# Fitting a nanobody to Protein yippee-like

This site on Protein yippee-like poses a mixed chemical problem. Greasy isoleucines lie beside exposed backbone groups, with tyrosines, lysines and histidines nearby. A binder must cover the nonpolar surface while replacing the hydrogen bonds that polar groups would otherwise make with water.

Target sequence: MGVIFKQFLDSASCNTNSKVYCCIICNTHLSTTDDIISKAFQGQHGKAYLFNAVVNIFQGPAEERSMTTGLHTVRDIHCTYCQTVVGWRYDKAYEESQKYKEGRYILEHALISCI

Starting nanobody: QVQLVETGGGLVQPGGSLRLSCTASGFTISDRAMRWVRQAPGKGLEWLSGILDILGIITYADSVKGRFTISRDNAKNTLYLQMNSLQPDDTAVYFCAAMEVPDEDDEEDSELKSYWGQGTQVTVSS

Predicted starting complex, target first:
Amino acid sequence: MGVIFKQFLDSASCNTNSKVYCCIICNTHLSTTDDIISKAFQGQHGKAYLFNAVVNIFQGPAEERSMTTGLHTVRDIHCTYCQTVVGWRYDKAYEESQKYKEGRYILEHALISCI
Amino acid sequence: QVQLVETGGGLVQPGGSLRLSCTASGFTISDRAMRWVRQAPGKGLEWLSGILDILGIITYADSVKGRFTISRDNAKNTLYLQMNSLQPDDTAVYFCAAMEVPDEDDEEDSELKSYWGQGTQVTVSS
């Protein structure tokens, strides 16, 4: 199901350096620069960014994924409007050094536009 | 210079069909995220469908799924929207739009440009 409720993010707030990241397919707002934790991630389509929060997504089923940093349980996240998989959420990190990722989100750089 | 030109709009009776075309110049449509978007009178923009060839993505808004089909002919650099079972609430100006694909080497996340056609009017009325 597409978006019944669509949350808009304000890139023109009092923080003039804030940018909005949108789904490249349908332009639905997904997150902002204020929510970036790290730009030093790799996804399935190249560069990926770790975010503290994302909006206008729904989550797919949990799956275990072996990563260079160890085993994780993740869920794909889908744009609510066009249903494109835009990244994933970390449900669980099995290595202690990786637990900072839990409850946080990856957006694939190739699937977002910055406005 | 980038251009997008929509054609194929017009007046059609309820239940009818139309095919919109969007011809691009100045870039190759397979290199962009291509979209169809409409604006009904007095309403905001409504995204309808998108295609991004390099990642194999084709998607539709729920309001048009099953009735509308996006396609392209890369040799003609043309995007299409086949619209079936049209109803009066499909009356709108229909736009073709393109979004640049991010450059993986750009560390600054430069703002990506979008390009829009001028639109083609579709009117569904008896």
């Amino acid at each position: 199901m597409g978006v019944i409720f669509k949350q808009f993010l304000d890139s023109a707030s009092c923080n003039t350096n804030s940018k909005v990241y949108c789904c490249i397919i349908c332009n639905t707002h997904l997150s902002t620069t204020d929510d970036i934790i790290s730009k030093a991630f790799q996804g399935q389509h190249g560069k990926a960014y770790l975010f503290n929060a994302v909006v206008n997504i729904f989550q797919g089923p949990a799956e275990e994924r072996s990563m260079t940093t160890g085993l994780h349980t993740v869920r794909d996240i889908h744009c609510t409007y066009c249903q494109t998989v835009v990244g994933w959420r970390y449900d669980k990190a099995y290595e202690e050094s990786q637990k900072y990722k839990e409850g946080r989100y990856i957006l694939e750089h190739a699937l977002i536009s910055c406005i | 210079q980038v251009q997008l030109v929509e054609t194929g709009g017009g007046l059609v009776q309820p239940g009818g069909s139309l095919r919109l075309s969007c011809t691009a110049s100045g870039f190759t449509i397979s290199d962009r995220a291509m979209r169809w978007v409409r604006q009904a009178p007095g309403k905001g923009l409504e995204w309808l469908s998108g295609i991004l060839d390099i990642l194999g993505i084709i998607t539709y808004a729920d309001s048009v799924k099953g009735r509308f089909t996006i396609s392209r002919d890369n040799a003609k650099n043309t995007l299409y929207l086949q619209m079936n079972s049209l109803q009066p609430d499909d009356t709108a100006v229909y736009f073709c739009a393109a979004m640049e694909v991010p450059d993986e080497d750009d560390e600054e996340d430069s703002e990506l440009k979008s390009y829009w056609g001028q639109g083609t009017q579709v009117t569904v009325s008896s």

All structures and binding outcomes here are computed predictions, not measurements. Numbering runs sequentially along each chain rather than following an antibody scheme, and residues are the binder's unless marked as the target's. Each mutant is built from and compared with the incumbent, the best design so far.

## Asp109 to Glu

In CDR3, Asp109 hydrogen-bonds to target Tyr21, Tyr49 and His109 and forms a salt bridge with target Lys39. If Glu replaces it, does predicted binding go down?

Result: Yes, it drops, and the starting design stays. The mutant cannot be placed reliably. Since the charge is unchanged, the extra methylene probably pushes the carboxylate out of position.

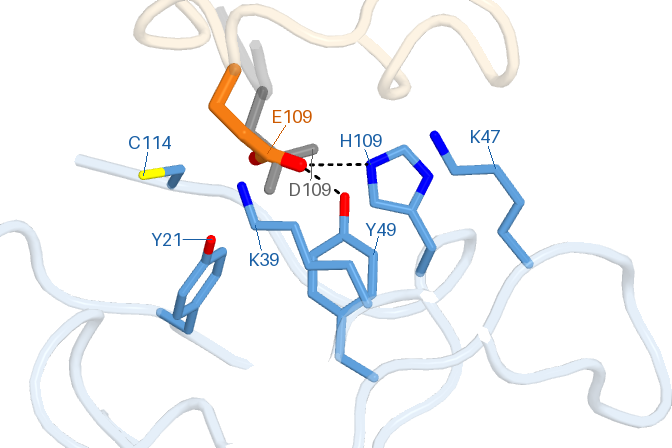
Asp109 to Glu, with the old side chain gray, the new one orange, and target Tyr21, Lys39, Lys47, Tyr49, His109 and Cys114 blue. These views use one predicted model apiece and draw its polar contacts as dashes; the text counts only contacts that most of the models share.

## Ile54 to Lys

Ile54, in CDR2, has no lasting contact with the target. How does a swap to Lys change predicted binding?

Result: It boosts predicted binding greatly, and this mutant becomes the incumbent. Lys54 also lacks a steady partner, but Val101 now meets target Ile24, Glu104 meets target Gly46, and the Glu107 backbone bonds to target Lys39. Replacing an exposed greasy group may help indirectly, though no contact at position 54 explains the gain.

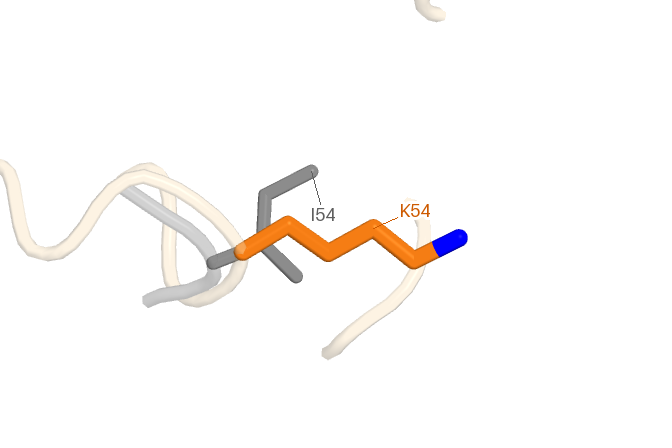
Ile54 to Lys, with no target residue near enough to draw.

## Ser110 to Lys

Ser110, in CDR3, grazes target Cys114. Is the Lys mutant likely to gain or lose affinity?

Result: It is expected to lose affinity. Lys110 still grazes target Cys114, and Glu108 gains contacts with target Tyr21, Lys39 and Tyr49. However, Asp109 loses target Tyr21 and Glu107 loses target Lys39, suggesting an unfavorable loop shift.

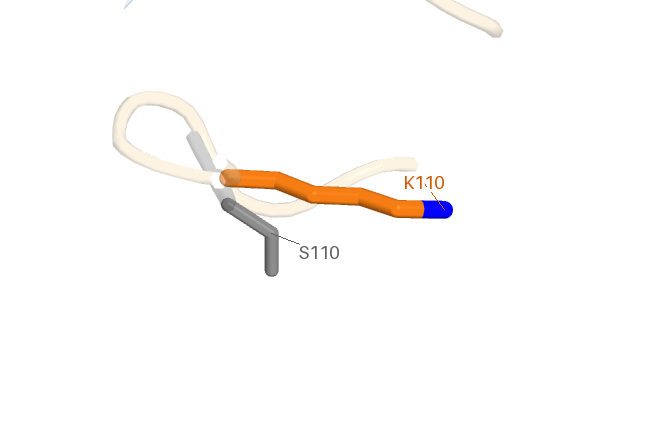
Ser110 to Lys, with no target residue within drawing range.

## Arg32 to Tyr, Ala33 to Val and Met99 to Gln

In CDR1, Arg32 has no steady target contact and Ala33 rests against target Ile24. Met99, in CDR3, brushes target Ile24, Asn27 and Ser113. With Tyr, Val and Gln in their respective places, which is predicted to bind more strongly, mutant or incumbent?

Result: The mutant is predicted to be stronger and becomes the incumbent, retaining Lys54. Val33 covers target Ile24 and Ile25, Tyr32 finds no partner, and Gln99 brushes target Ile24 and Ser113. The recently gained Glu104 and Glu107 contacts disappear. Better nonpolar coverage is a plausible reason, but no swap can be credited alone.

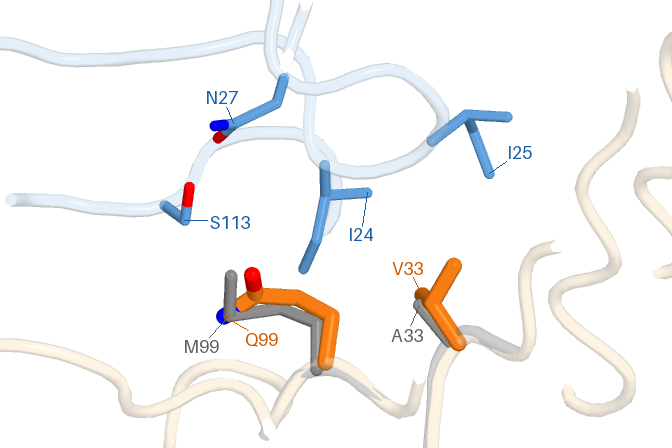
Ala33 to Val and Met99 to Gln beside target Ile24, Ile25, Asn27 and Ser113.

## Thr28 to Lys, Asp106 to Ser and Ser114 to Thr

Thr28 in CDR1 and Ser114 in CDR3 lack steady target contacts, while Asp106 in CDR3 skims target Lys47. Do these swaps improve predicted affinity?

Result: No, predicted affinity drops. Ser106 makes a backbone hydrogen bond to target Lys47, while Lys28 and Thr114 remain unengaged. These contacts do not explain the loss.

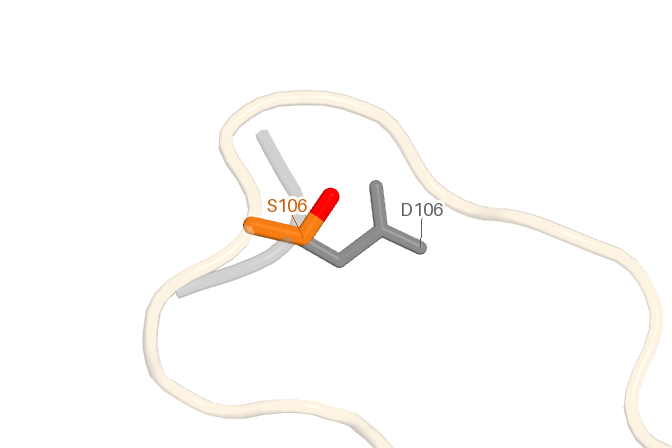
Asp106 to Ser, with no target residue close enough to show.

## Asp109 to Lys

Asp109 holds its polar network and lies against target Tyr49 and Cys114. If Lys replaces it, does predicted binding go down?

Result: Yes, it drops sharply. Lys109 has no lasting target contact, and Pro102 loses target Ala110. Glu108 takes over the salt bridge to target Lys39 without rescuing the design. A positive side chain probably both repels that lysine and fails to accept the hydrogen bonds.

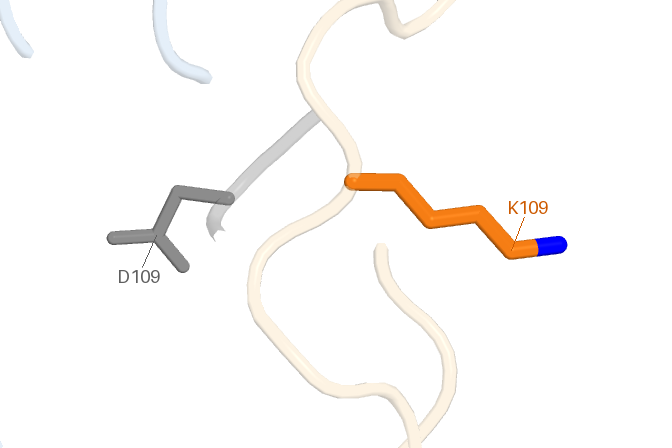
Asp109 to Lys, with the old binder overlaid on the new pose and no target residue near enough to draw.

## Arg35 to Phe, Val101 to Glu and Glu111 to Leu

Arg35, in CDR1, hydrogen-bonds to the backbone of target Ile24 and Ile25. In CDR3, Val101 touches target Ile24 and Glu111 touches target Ile115. How do these swaps change predicted binding?

Result: They erode predicted binding severely, leaving no trustworthy pose. Phe cannot donate arginine's hydrogen bonds, and Glu would put charge against a greasy surface. Either could matter, as could Leu111.

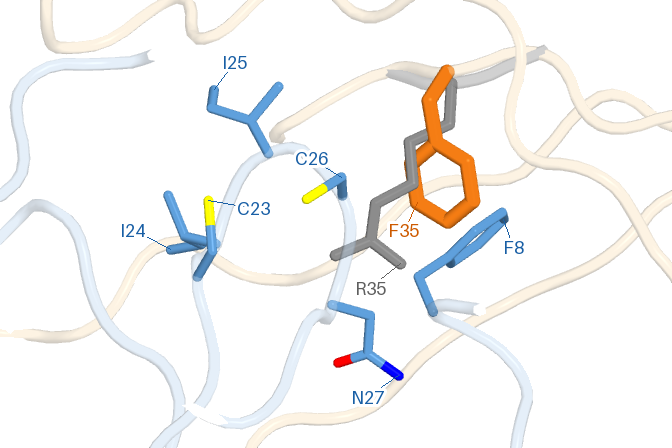
Arg35 to Phe, overlaid on the earlier pose, with target Phe8 and Cys23 through Asn27.

## Thr28 to Lys

Thr28, which has no regular target partner, now changes alone. Is the Lys mutant likely to gain or lose affinity?

Result: Likely neither; predicted affinity holds and the incumbent stays. Lys28 is equally unengaged. The earlier loss with this swap therefore probably involves Ser106, Thr114 or the combination.

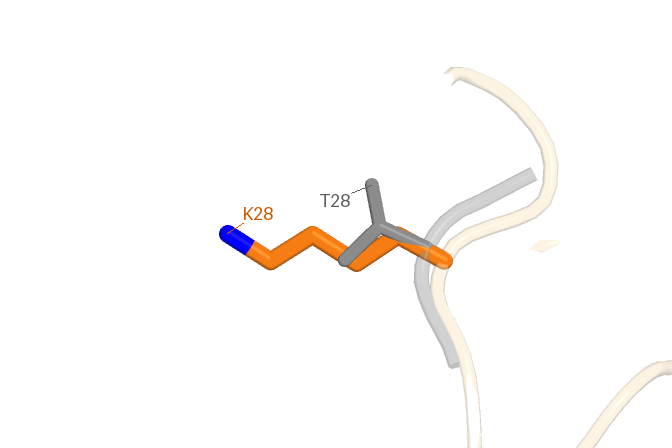
Thr28 to Lys, with no target residue in drawing range.

## Leu52 to Met

Leu52, in CDR2, leans on target Ile25. Which is predicted to bind more strongly, the Met mutant or the incumbent?

Result: Neither; the predictions look equivalent, and Leu stays. Met52 keeps the contact, suggesting that either similarly sized nonpolar side chain serves.

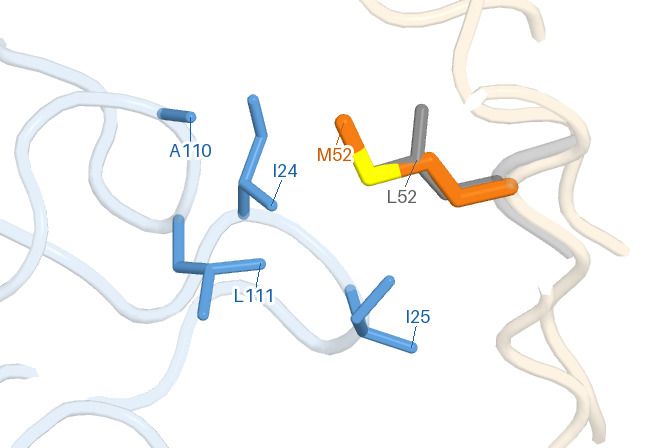
Leu52 to Met beside target Ile24, Ile25, Ala110 and Leu111.

## Asp103 to Asn, Glu108 to Ala and Leu112 to Ser

In CDR3, Asp103 grazes target His109 and Glu108 grazes target Lys19. Leu112 rests on target Ser113 and pairs backbones with target Cys114. Do these swaps improve predicted affinity?

Result: No, predicted affinity falls. Asn103 keeps its light contact, and Ser112 retains only the backbone bond. Ala108 meets target Tyr21, Lys39 and Tyr49, Asp106 bonds to target Lys47, and Glu111 forms a salt bridge with target Lys19. Meanwhile, Asp109 and Asp62 lose hydrogen bonds to target Tyr21 and Gln83 respectively, and Pro102 leaves target Ala110. The losses apparently outweigh the gains, though no single swap can be blamed.

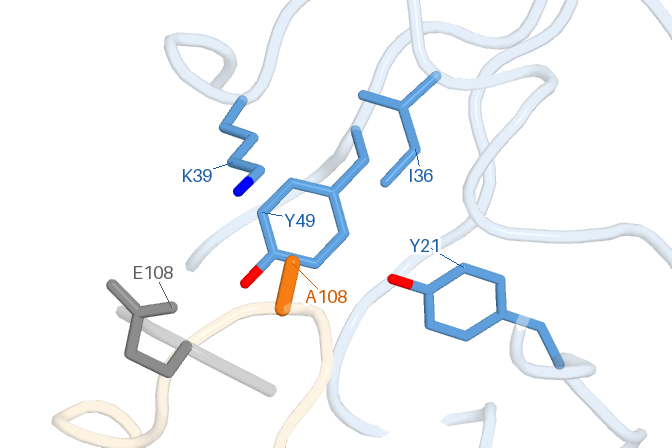
Glu108 to Ala, with the old binder overlaid on the new pose, beside target Tyr21, Ile36, Lys39 and Tyr49.

## Ile57 to Glu

Ile57, in CDR2, sits against target Ile25 and Thr84. If Glu replaces it, does predicted binding go down?

Result: Yes, steeply, and no dependable pose emerges. A carboxylate here would probably shed water without finding a compensating charge.

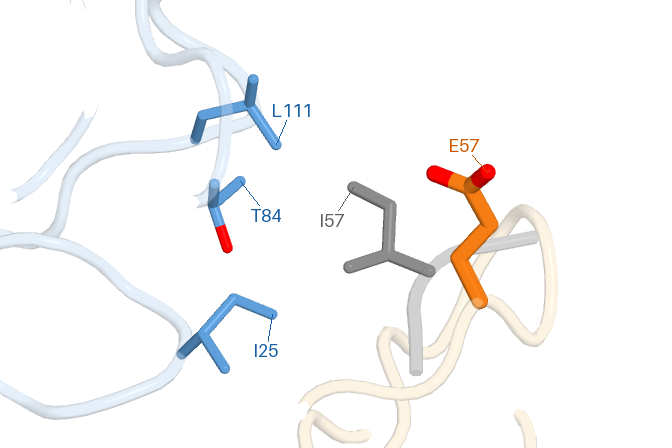
Ile57 to Glu, overlaid on the earlier pose, with target Ile25, Thr84 and Leu111.

## Asp109 to Trp

Asp109 links target Tyr21, Lys39, Tyr49 and His109. How does a swap to Trp change predicted binding?

Result: It erodes predicted binding greatly, and the binder's placement becomes uncertain. Together with the Glu and Lys mutants, this suggests that the site needs both negative charge and short reach.

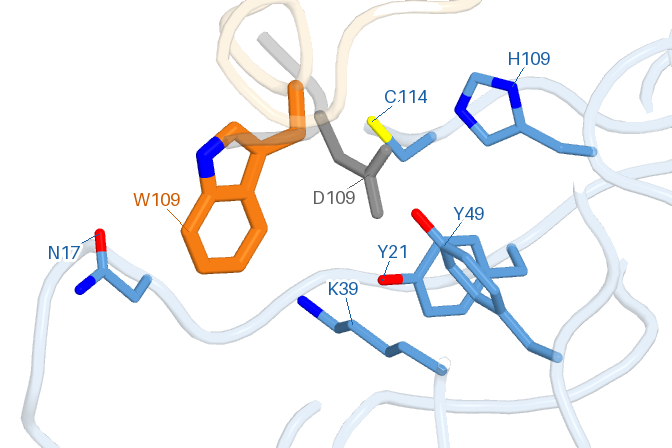
Asp109 to Trp among target Asn17, Tyr21, Lys39, Tyr49, His109 and Cys114.

## Val33 to Ile

Val33 nestles against target Ile24 and Ile25. Is the Ile mutant likely to gain or lose affinity?

Result: A large loss is predicted. Ile33 keeps those contacts and Arg35 gains a hydrogen bond to target Asn27, but Val101 loses target Ile24 and Pro102 loses target His109 and Ala110. The extra carbon may wedge CDR3 away from the surface.

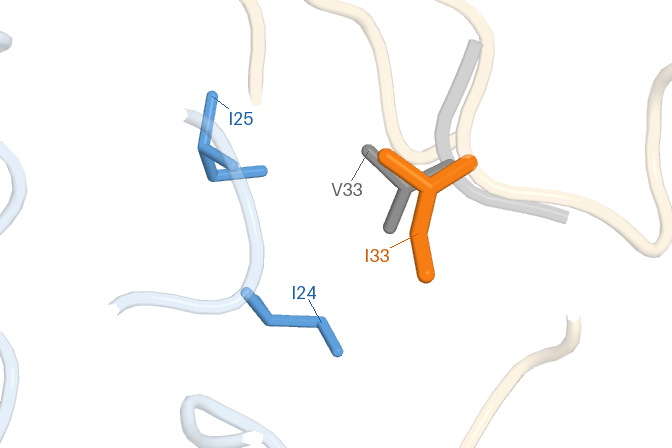
Val33 to Ile beside target Ile24 and Ile25.

## Val101 to Ile

Val101 also touches target Ile24. Which is predicted to bind more strongly, the Ile mutant or the incumbent?

Result: Neither; computed binding is about equal, and Val stays. Ile101 keeps the contact, so this position seems roomier than position 33.

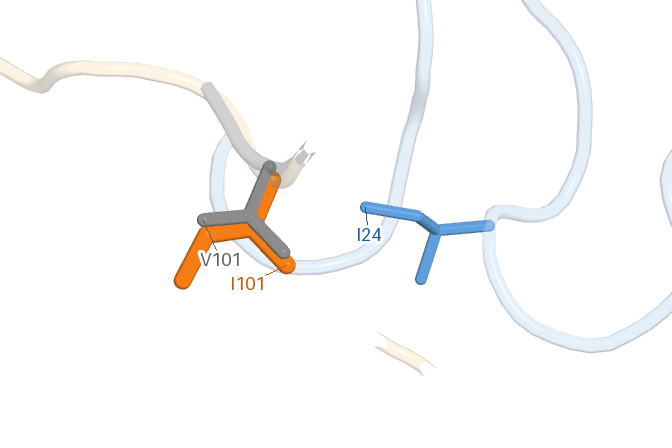
Val101 to Ile beside target Ile24.

## Arg35 to His

Arg35 donates hydrogen bonds to the backbone of target Ile24 and Ile25. Does His improve predicted affinity?

Result: No, predicted affinity plunges, with no convincing pose. Histidine is shorter and mostly neutral, so, like Phe, it probably cannot reproduce those bonds.

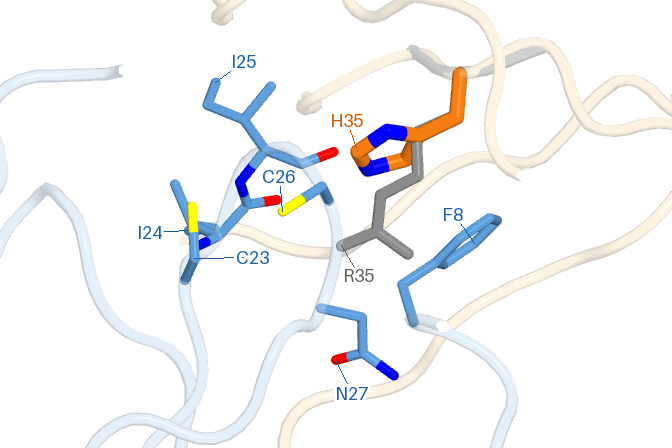
Arg35 to His, overlaid on the earlier pose, with target Phe8 and Cys23 through Asn27.

## What the target wants

The best design carries Arg32 to Tyr, Ala33 to Val, Ile54 to Lys and Met99 to Gln. Its predicted binding is far better than the starting design's, with moderate confidence in the modelled interface.

Final sequence: QVQLVETGGGLVQPGGSLRLSCTASGFTISDYVMRWVRQAPGKGLEWLSGILDKLGIITYADSVKGRFTISRDNAKNTLYLQMNSLQPDDTAVYFCAAQEVPDEDDEEDSELKSYWGQGTQVTVSS

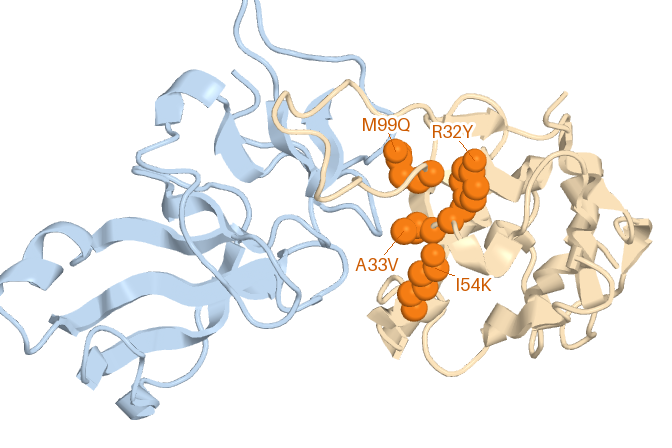
The final complex, with the target pale blue, the binder pale orange and the changed side chains as orange spheres.

The predictions favor two precise polar anchors: Arg35 reaching the backbone of target Ile24 and Ile25, and the short, acidic Asp109 among target Tyr21, Lys39, Tyr49 and His109.

Around the target's isoleucines, they favor nonpolar side chains: Val at 33, Leu or Met at 52, Ile at 57, and Val or Ile at 101. Framework Trp47, Pro102 and Leu112 extend the modelled interface, though none is tested alone. Lys is preferred to Ile at 54 despite making no steady contact.

The predictions argue against replacing either anchor, enlarging Val33, putting an acid at 57 or placing Lys at 110. New contacts are no guarantee of improvement, especially when they come at the expense of the Asp109 network.